Side-chain swaps in a minibinder against MngR

The target is the mannosyl-D-glycerate transport/metabolism system repressor MngR from Actinomycetes, possibly a single domain of it: MDYDPTRPKWQQVADTIRERITDGTLPPLALVSEVQLEAEFGVARGTVRKATAALREEGLIVTTPGLGSFVAPPADS

The starting design is a helical minibinder of 71 residues: MSARARELDAVIEFLRSNGAESPVVTDILKRETLKQLRIPMDSFRGLAEKGPEALRAFVAIVEAYEAAAEQ

Predicted starting complex, target first:
């Protein structure tokens, strides 16, 4: 991933994942693996955690102890 | 019969065979805003490979999340 040096890496990672959720590439109930994200984006675990924390605060993903994170179910249809 | 309807049947049966069938999860999977079921199905399979208890725990978490969202 080519990073914009004027923005934090965690924010750019979060923006990419948000776009995938919004366009359906990463659909509701999809598991979100921190390990896979580290490998894909080439960033440290802490950077991934900052990105997923922002997405969780926005209500886009749900984080569970022991099972990881998943894309939140869609709003009422 | 549509491809989505076949996918939905497969996912529901997979949950049932692992003791994880849930009306809450089934309702989420039927929502028109959920465009595809292959990725959720892959997630369920990955959890079930750890044991059916892992899949059941995930379903319970989804049920808890939906209950909180309705409040």

The site on the target is largely nonpolar. Its strands supply V62, T64, L67 and F70, one of its loops supplies G24 and the stretch from P27 to L31, and another supplies P73 and P74. The binder meets this surface mainly with helices 3 and 4, with some help from helix 2. Below, target residues are always identified as such, and all others belong to the binder.

Every structure and binding outcome here is computed, not measured. Each candidate is built from and compared with the parent sequence, meaning the best design so far.

The first candidate carries I39Y, in helix 3, where the isoleucine rests against target P27 and A30. It ranks worse, and the binder can no longer be placed on the target with confidence. A plausible reason is that tyrosine's long, rigid ring needs more room than this loop allows.

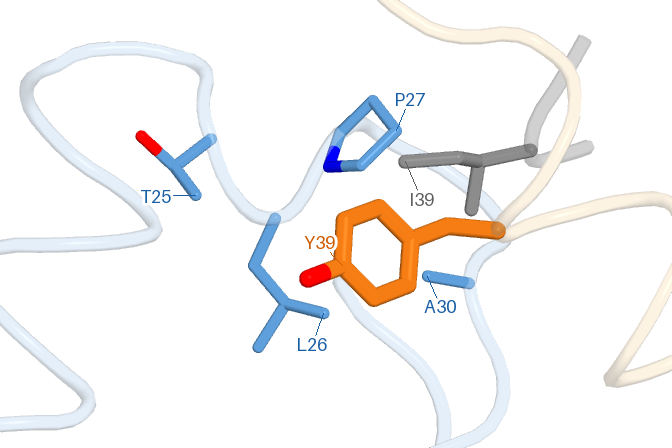
I39Y beside target P27 and A30, with the old side chain in gray, the new one in orange and target residues in blue. In every panel, a dashed line is a polar contact in that particular model; the text counts only contacts that most of the models share.

F58I changes a helix 4 phenylalanine that lies against target L31 and F70. The result is a predicted loss, with no dependable model of the complex. In this sequence, the shorter, branched isoleucine may fail to cover the nonpolar patch as the ring does.

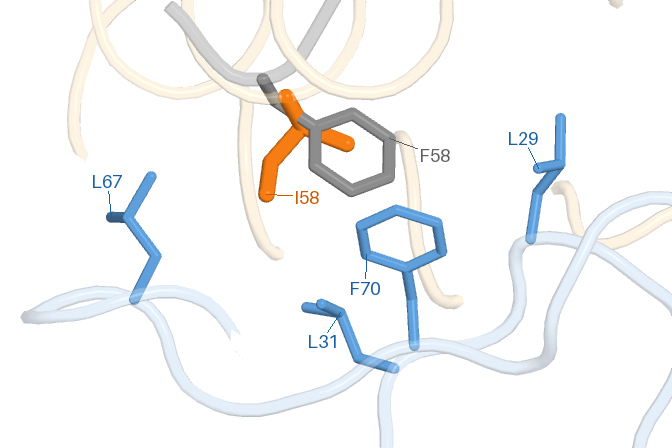
F58I with target L29, L31, L67 and F70.

K35R+P40A alters two helix 3 residues: K35 has no lasting contact with the target, while P40 touches target P27. This candidate ranks far worse. Its binding mode is uncertain, so contacts cannot explain the loss, and neither swap can be blamed alone.

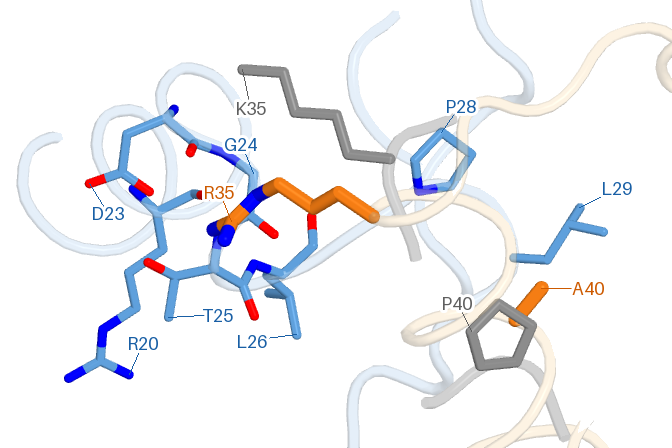
K35R+P40A laid onto the parent's pose, near target G24, T25, L26 and P28.

F58I+I61R replaces both the phenylalanine on target L31 and F70 and the isoleucine on target T64, L67 and F70. The pair is predicted to be very harmful, and no reliable placement emerges. Changing two neighbors of target F70 at once may remove more nonpolar packing than this parent can spare.

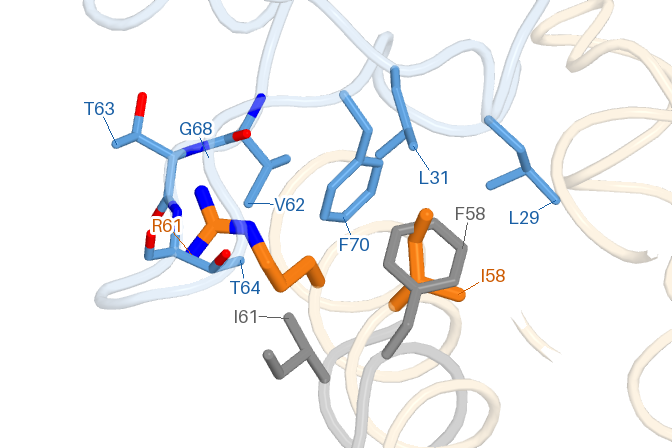
F58I+I61R laid onto the parent's pose, with target L31, T64 and F70.

In D27S+I39T, the helix 2 aspartate has no steady partner on the target, and the isoleucine sits on target P27 and A30. The candidate ranks better and becomes the parent sequence. S27 stays clear of the target and T39 only grazes target P27, while S43 gains contact with target A30 and E66 loosens from target P73. A smaller residue at 39 may let helix 3 settle closer to the loop, although removing the charge at 27 could also contribute.

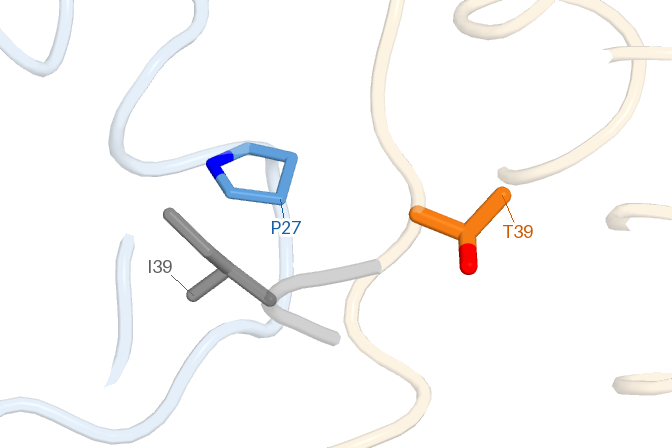
I39T beside target P27, with the old binder laid onto the new pose.

E66M acts on that loosened helix 4 glutamate, which now just brushes target P73. The swap brings a predicted gain and is carried forward. Methionine lies properly against target P73, and its flexible, nonpolar chain probably suits the proline ring better than a carboxylate that prefers water.

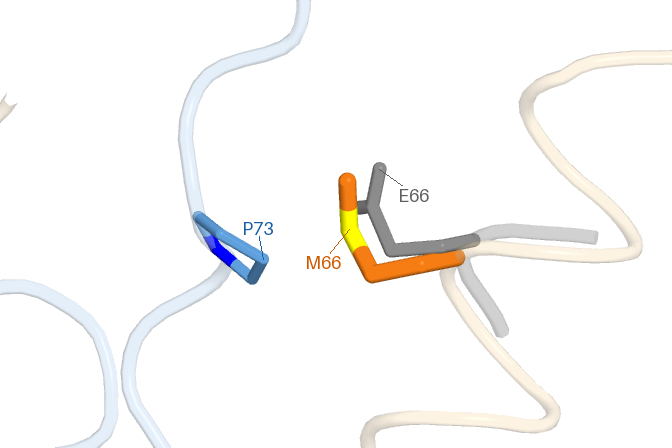
E66M next to target P73.

E32M+P40V changes a loop glutamate that touches target P28 and P74, along with the proline that in this parent meets target P27, L29 and A30. The pair is predicted to be helpful, and both swaps join the parent sequence. M32 keeps only target P28, and V40 only target P27. Nearby, Q36 trades its packing on target G24 and P28 for a hydrogen bond to the backbone of target G24, T39 settles onto target P27, and I28 shifts from target P73 to P74. The benefit may come from this reseating, but it cannot be assigned to either swap.

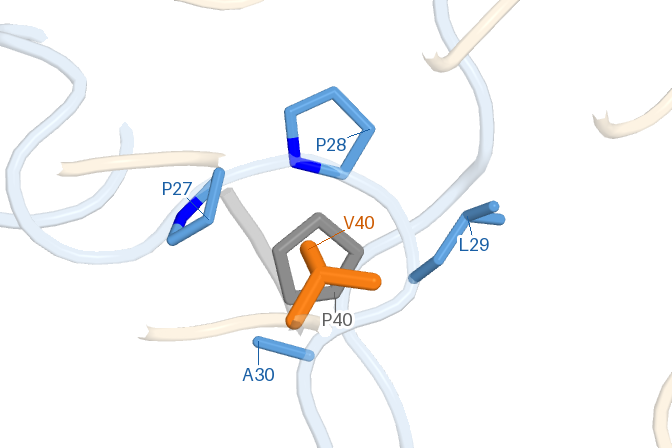
P40V against target P27, P28, L29 and A30.

E70H lies near the end of helix 4, where the glutamate makes no consistent contact with the target. The ranking is about the same, so the parent sequence stays. Histidine only skims target S77, which suggests that the position is too peripheral to matter much.

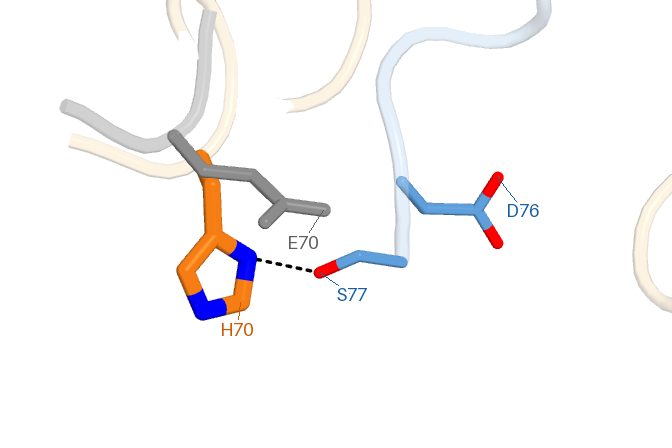
E70H near target D76 and S77.

Y65V shortens a helix 4 residue that spans target V62 and P73. It is predicted to be harmless, but offers no advantage and is not kept. Valine gives up target V62 while holding target P73, so the full reach of the aromatic ring appears dispensable.

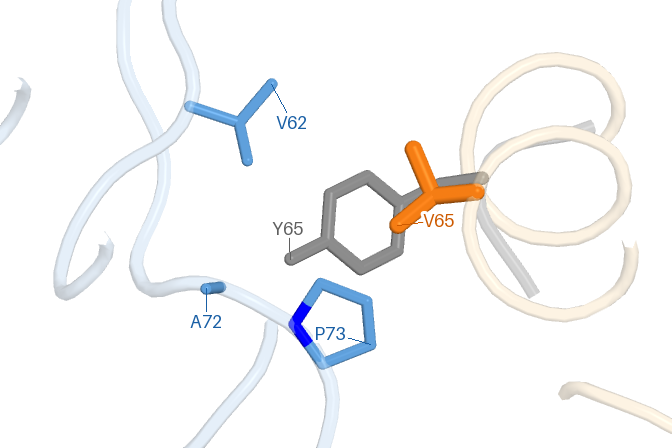
Y65V with target V62, A72 and P73.

F58L+I61K replaces a phenylalanine now resting on target L29 and F70 and an isoleucine on target T64 and F70. The candidate ranks about level with the parent sequence, which is retained. L58 meets target L67 and F70, K61 meets target V62 and F70, and the binder's V62 picks up target P73. Leucine and the hydrocarbon stem of lysine seem able to keep target F70 covered.

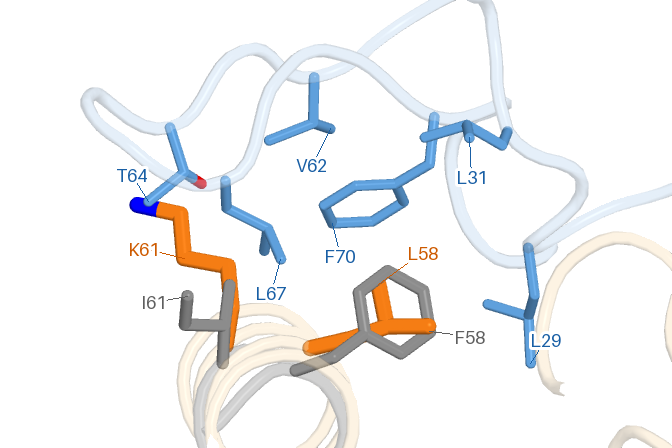
F58L+I61K among target L29, V62, T64, L67 and F70.

A54I+F58I enlarges an alanine that lightly touches target L67 and trims the phenylalanine on target L29 and F70. There is little predicted change, and neither swap is adopted. Both isoleucines contact target L67, and I58 also holds target F70. Since F58I alone is a predicted loss in the starting design, the added bulk at 54 may compensate, though the parent has also changed elsewhere.

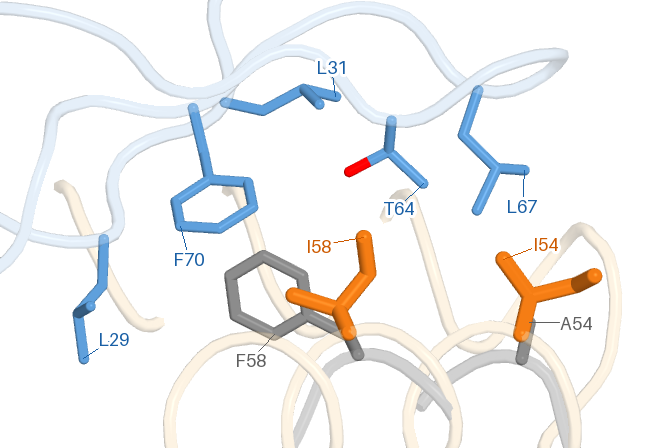
A54I+F58I with target L29, L67 and F70.

Q36L+T39Y changes two helix 3 residues that lie on target P27, with the glutamine also hydrogen bonding to the backbone of target G24. A large predicted loss follows, and the binder has no trustworthy placement. Leucine's side chain cannot form that bond, and tyrosine may crowd the loop, as suspected for I39Y. Their separate shares are unknown.

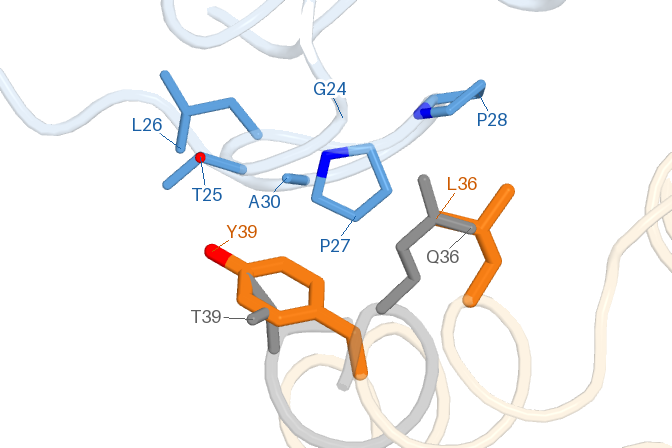
Q36L+T39Y along target G24, T25, P27 and A30.

S43F replaces a helix 3 serine that nestles against target A30 and L31 and hydrogen bonds to the backbone of target L31. It ranks far worse. Phenylalanine touches the same two residues but loses the bond. New contacts of I28, F58 and I61, with target P73, L31 and L67 respectively, do not make up for it. The likely reason is that this spot needs a small polar partner for the target backbone.

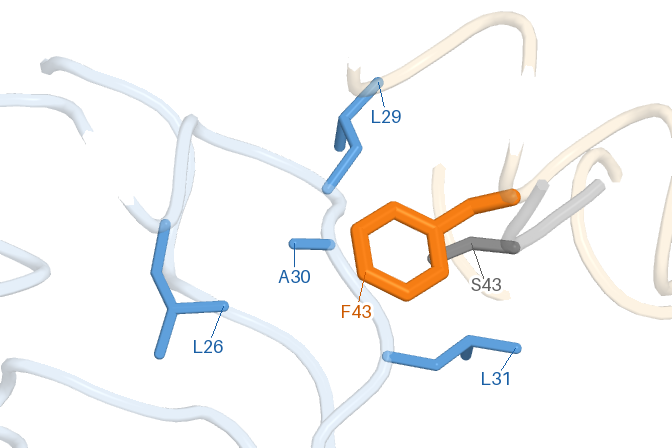
S43F beside target L29, A30 and L31.

M66Y puts an aromatic ring in place of the methionine on target P73. The swap is predicted to be harmful. Tyrosine touches target P73 and P74 and hydrogen bonds to the backbone of the latter, but L47 loses target L31. The local contacts do not explain the loss; perhaps fitting the ring disturbs helix 3 across the interface.

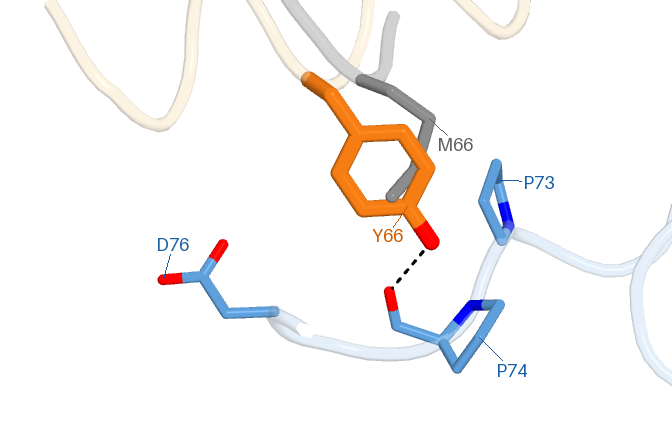
M66Y with target P73, P74 and D76.

M32R changes the loop methionine that leans on target P28. This candidate ranks better and becomes the parent sequence. Arginine leans on the same proline, so the contacts offer no explanation. One possibility is that its stem preserves the packing while its charged tip suits the surrounding water.

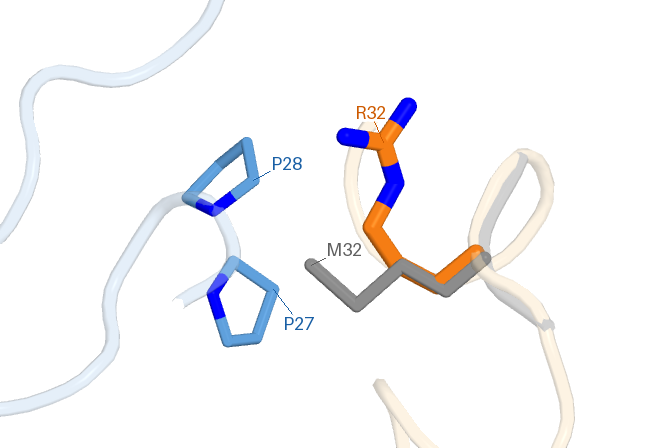
M32R near target P27 and P28.

V62L lengthens the binder's helix 4 valine, which fits against target L29 and F70. The outcome is a predicted loss. Leucine retains only target L29, while F58 loses target L29 and I61 loses target F70. Even one extra carbon, with a different branching pattern, seems enough to lift the neighbors out of place.

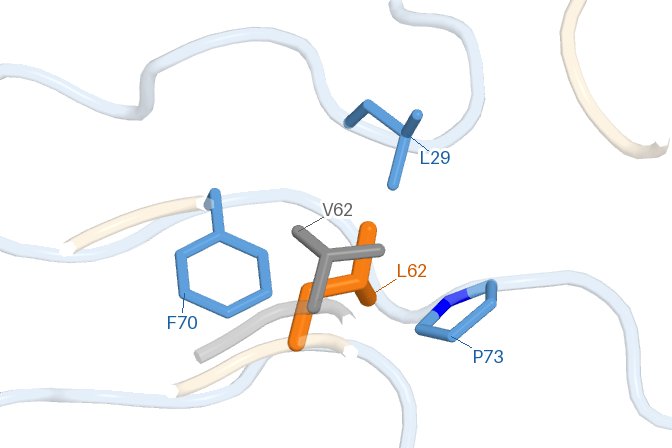
Binder V62L with target L29, F70 and P73.

Y65W enlarges the ring that lies across target V62 and P73. It ranks worse. Tryptophan reaches the same two residues, leaving no obvious cause among the contacts. Given that valine is tolerated here, the extra bulk may simply fit awkwardly.

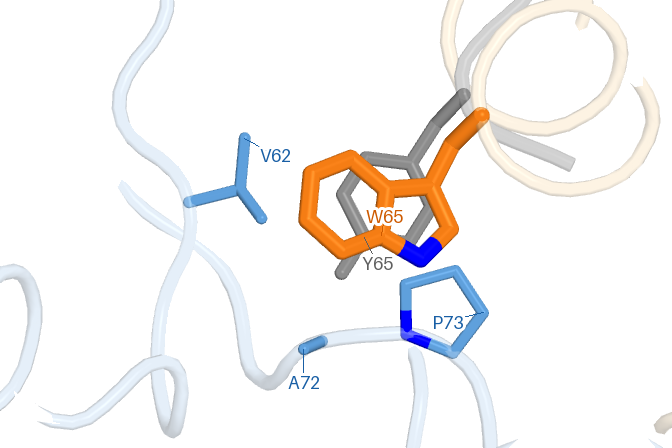
Y65W over target V62, A72 and P73.

S43F is now made in the parent containing R32, where the serine still touches target A30 and L31 and bonds to the backbone of target L31. Again the predicted loss is large, this time without a credible bound arrangement. The repeat strengthens the inference that serine's small size, its hydrogen bond or both are important.

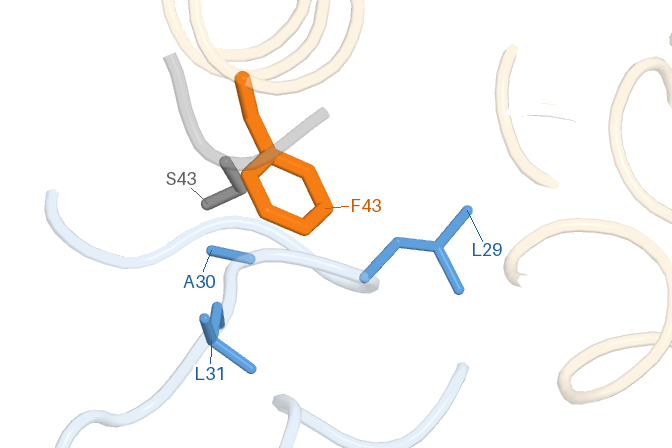
S43F at target L29, A30 and L31.

R32E+Y65A replaces the arginine on target P28 and the tyrosine on target V62 and P73. The candidate ranks far worse. E32 makes only glancing contact with target P27 and P28, and A65 scarcely reaches target P73. I61 also loses target F70, although V40 gains target L29 and L47 gains target L67. Weaker packing on both proline-bearing loops is a reasonable explanation, but the effects of the two swaps cannot be separated.

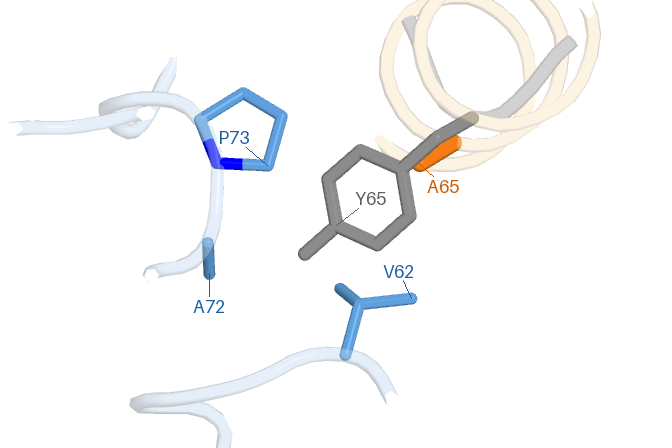
Y65A with target V62, A72 and P73.

The best design overall carries D27S+E32R+I39T+P40V+E66M. It ranks far better than the start and has a confidently predicted interface.

Its sequence is: MSARARELDAVIEFLRSNGAESPVVTSILKRRTLKQLRTVMDSFRGLAEKGPEALRAFVAIVEAYMAAAEQ

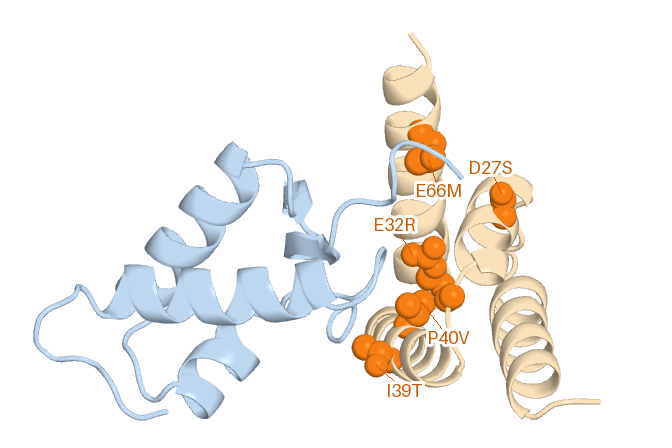
The whole final complex, with the target in pale blue, the binder in pale orange and side chains that differ from the start as orange spheres.

Against this target, the predictions favor closely fitted nonpolar side chains anchored by hydrogen bonds to the target backbone. On helix 3, they favor glutamine at 36 to bond with target G24 and a small serine at 43 to bond with target L31. Compact T39 and V40 cover target P27, and L47 covers target L31. In the preceding loop, arginine is preferred to methionine at 32, beside target P28, while I28 in helix 2 rests on target L29.

On helix 4, F58, I61 and V62 gather around target F70. Positions 58 and 61 accept some paired swaps that keep this ring covered, whereas 62 favors valine over leucine. Target P73 is best served by tyrosine or valine at 65 and flexible methionine at 66. The predictions argue against tyrosine at 39 or 66, phenylalanine at 43 and tryptophan at 65, and strongly against the pairs K35R+P40A, F58I+I61R, Q36L+T39Y and R32E+Y65A in the parents where they are tried. They favor a side chain that fits its place and leaves its neighbors seated over one that merely touches more of the target.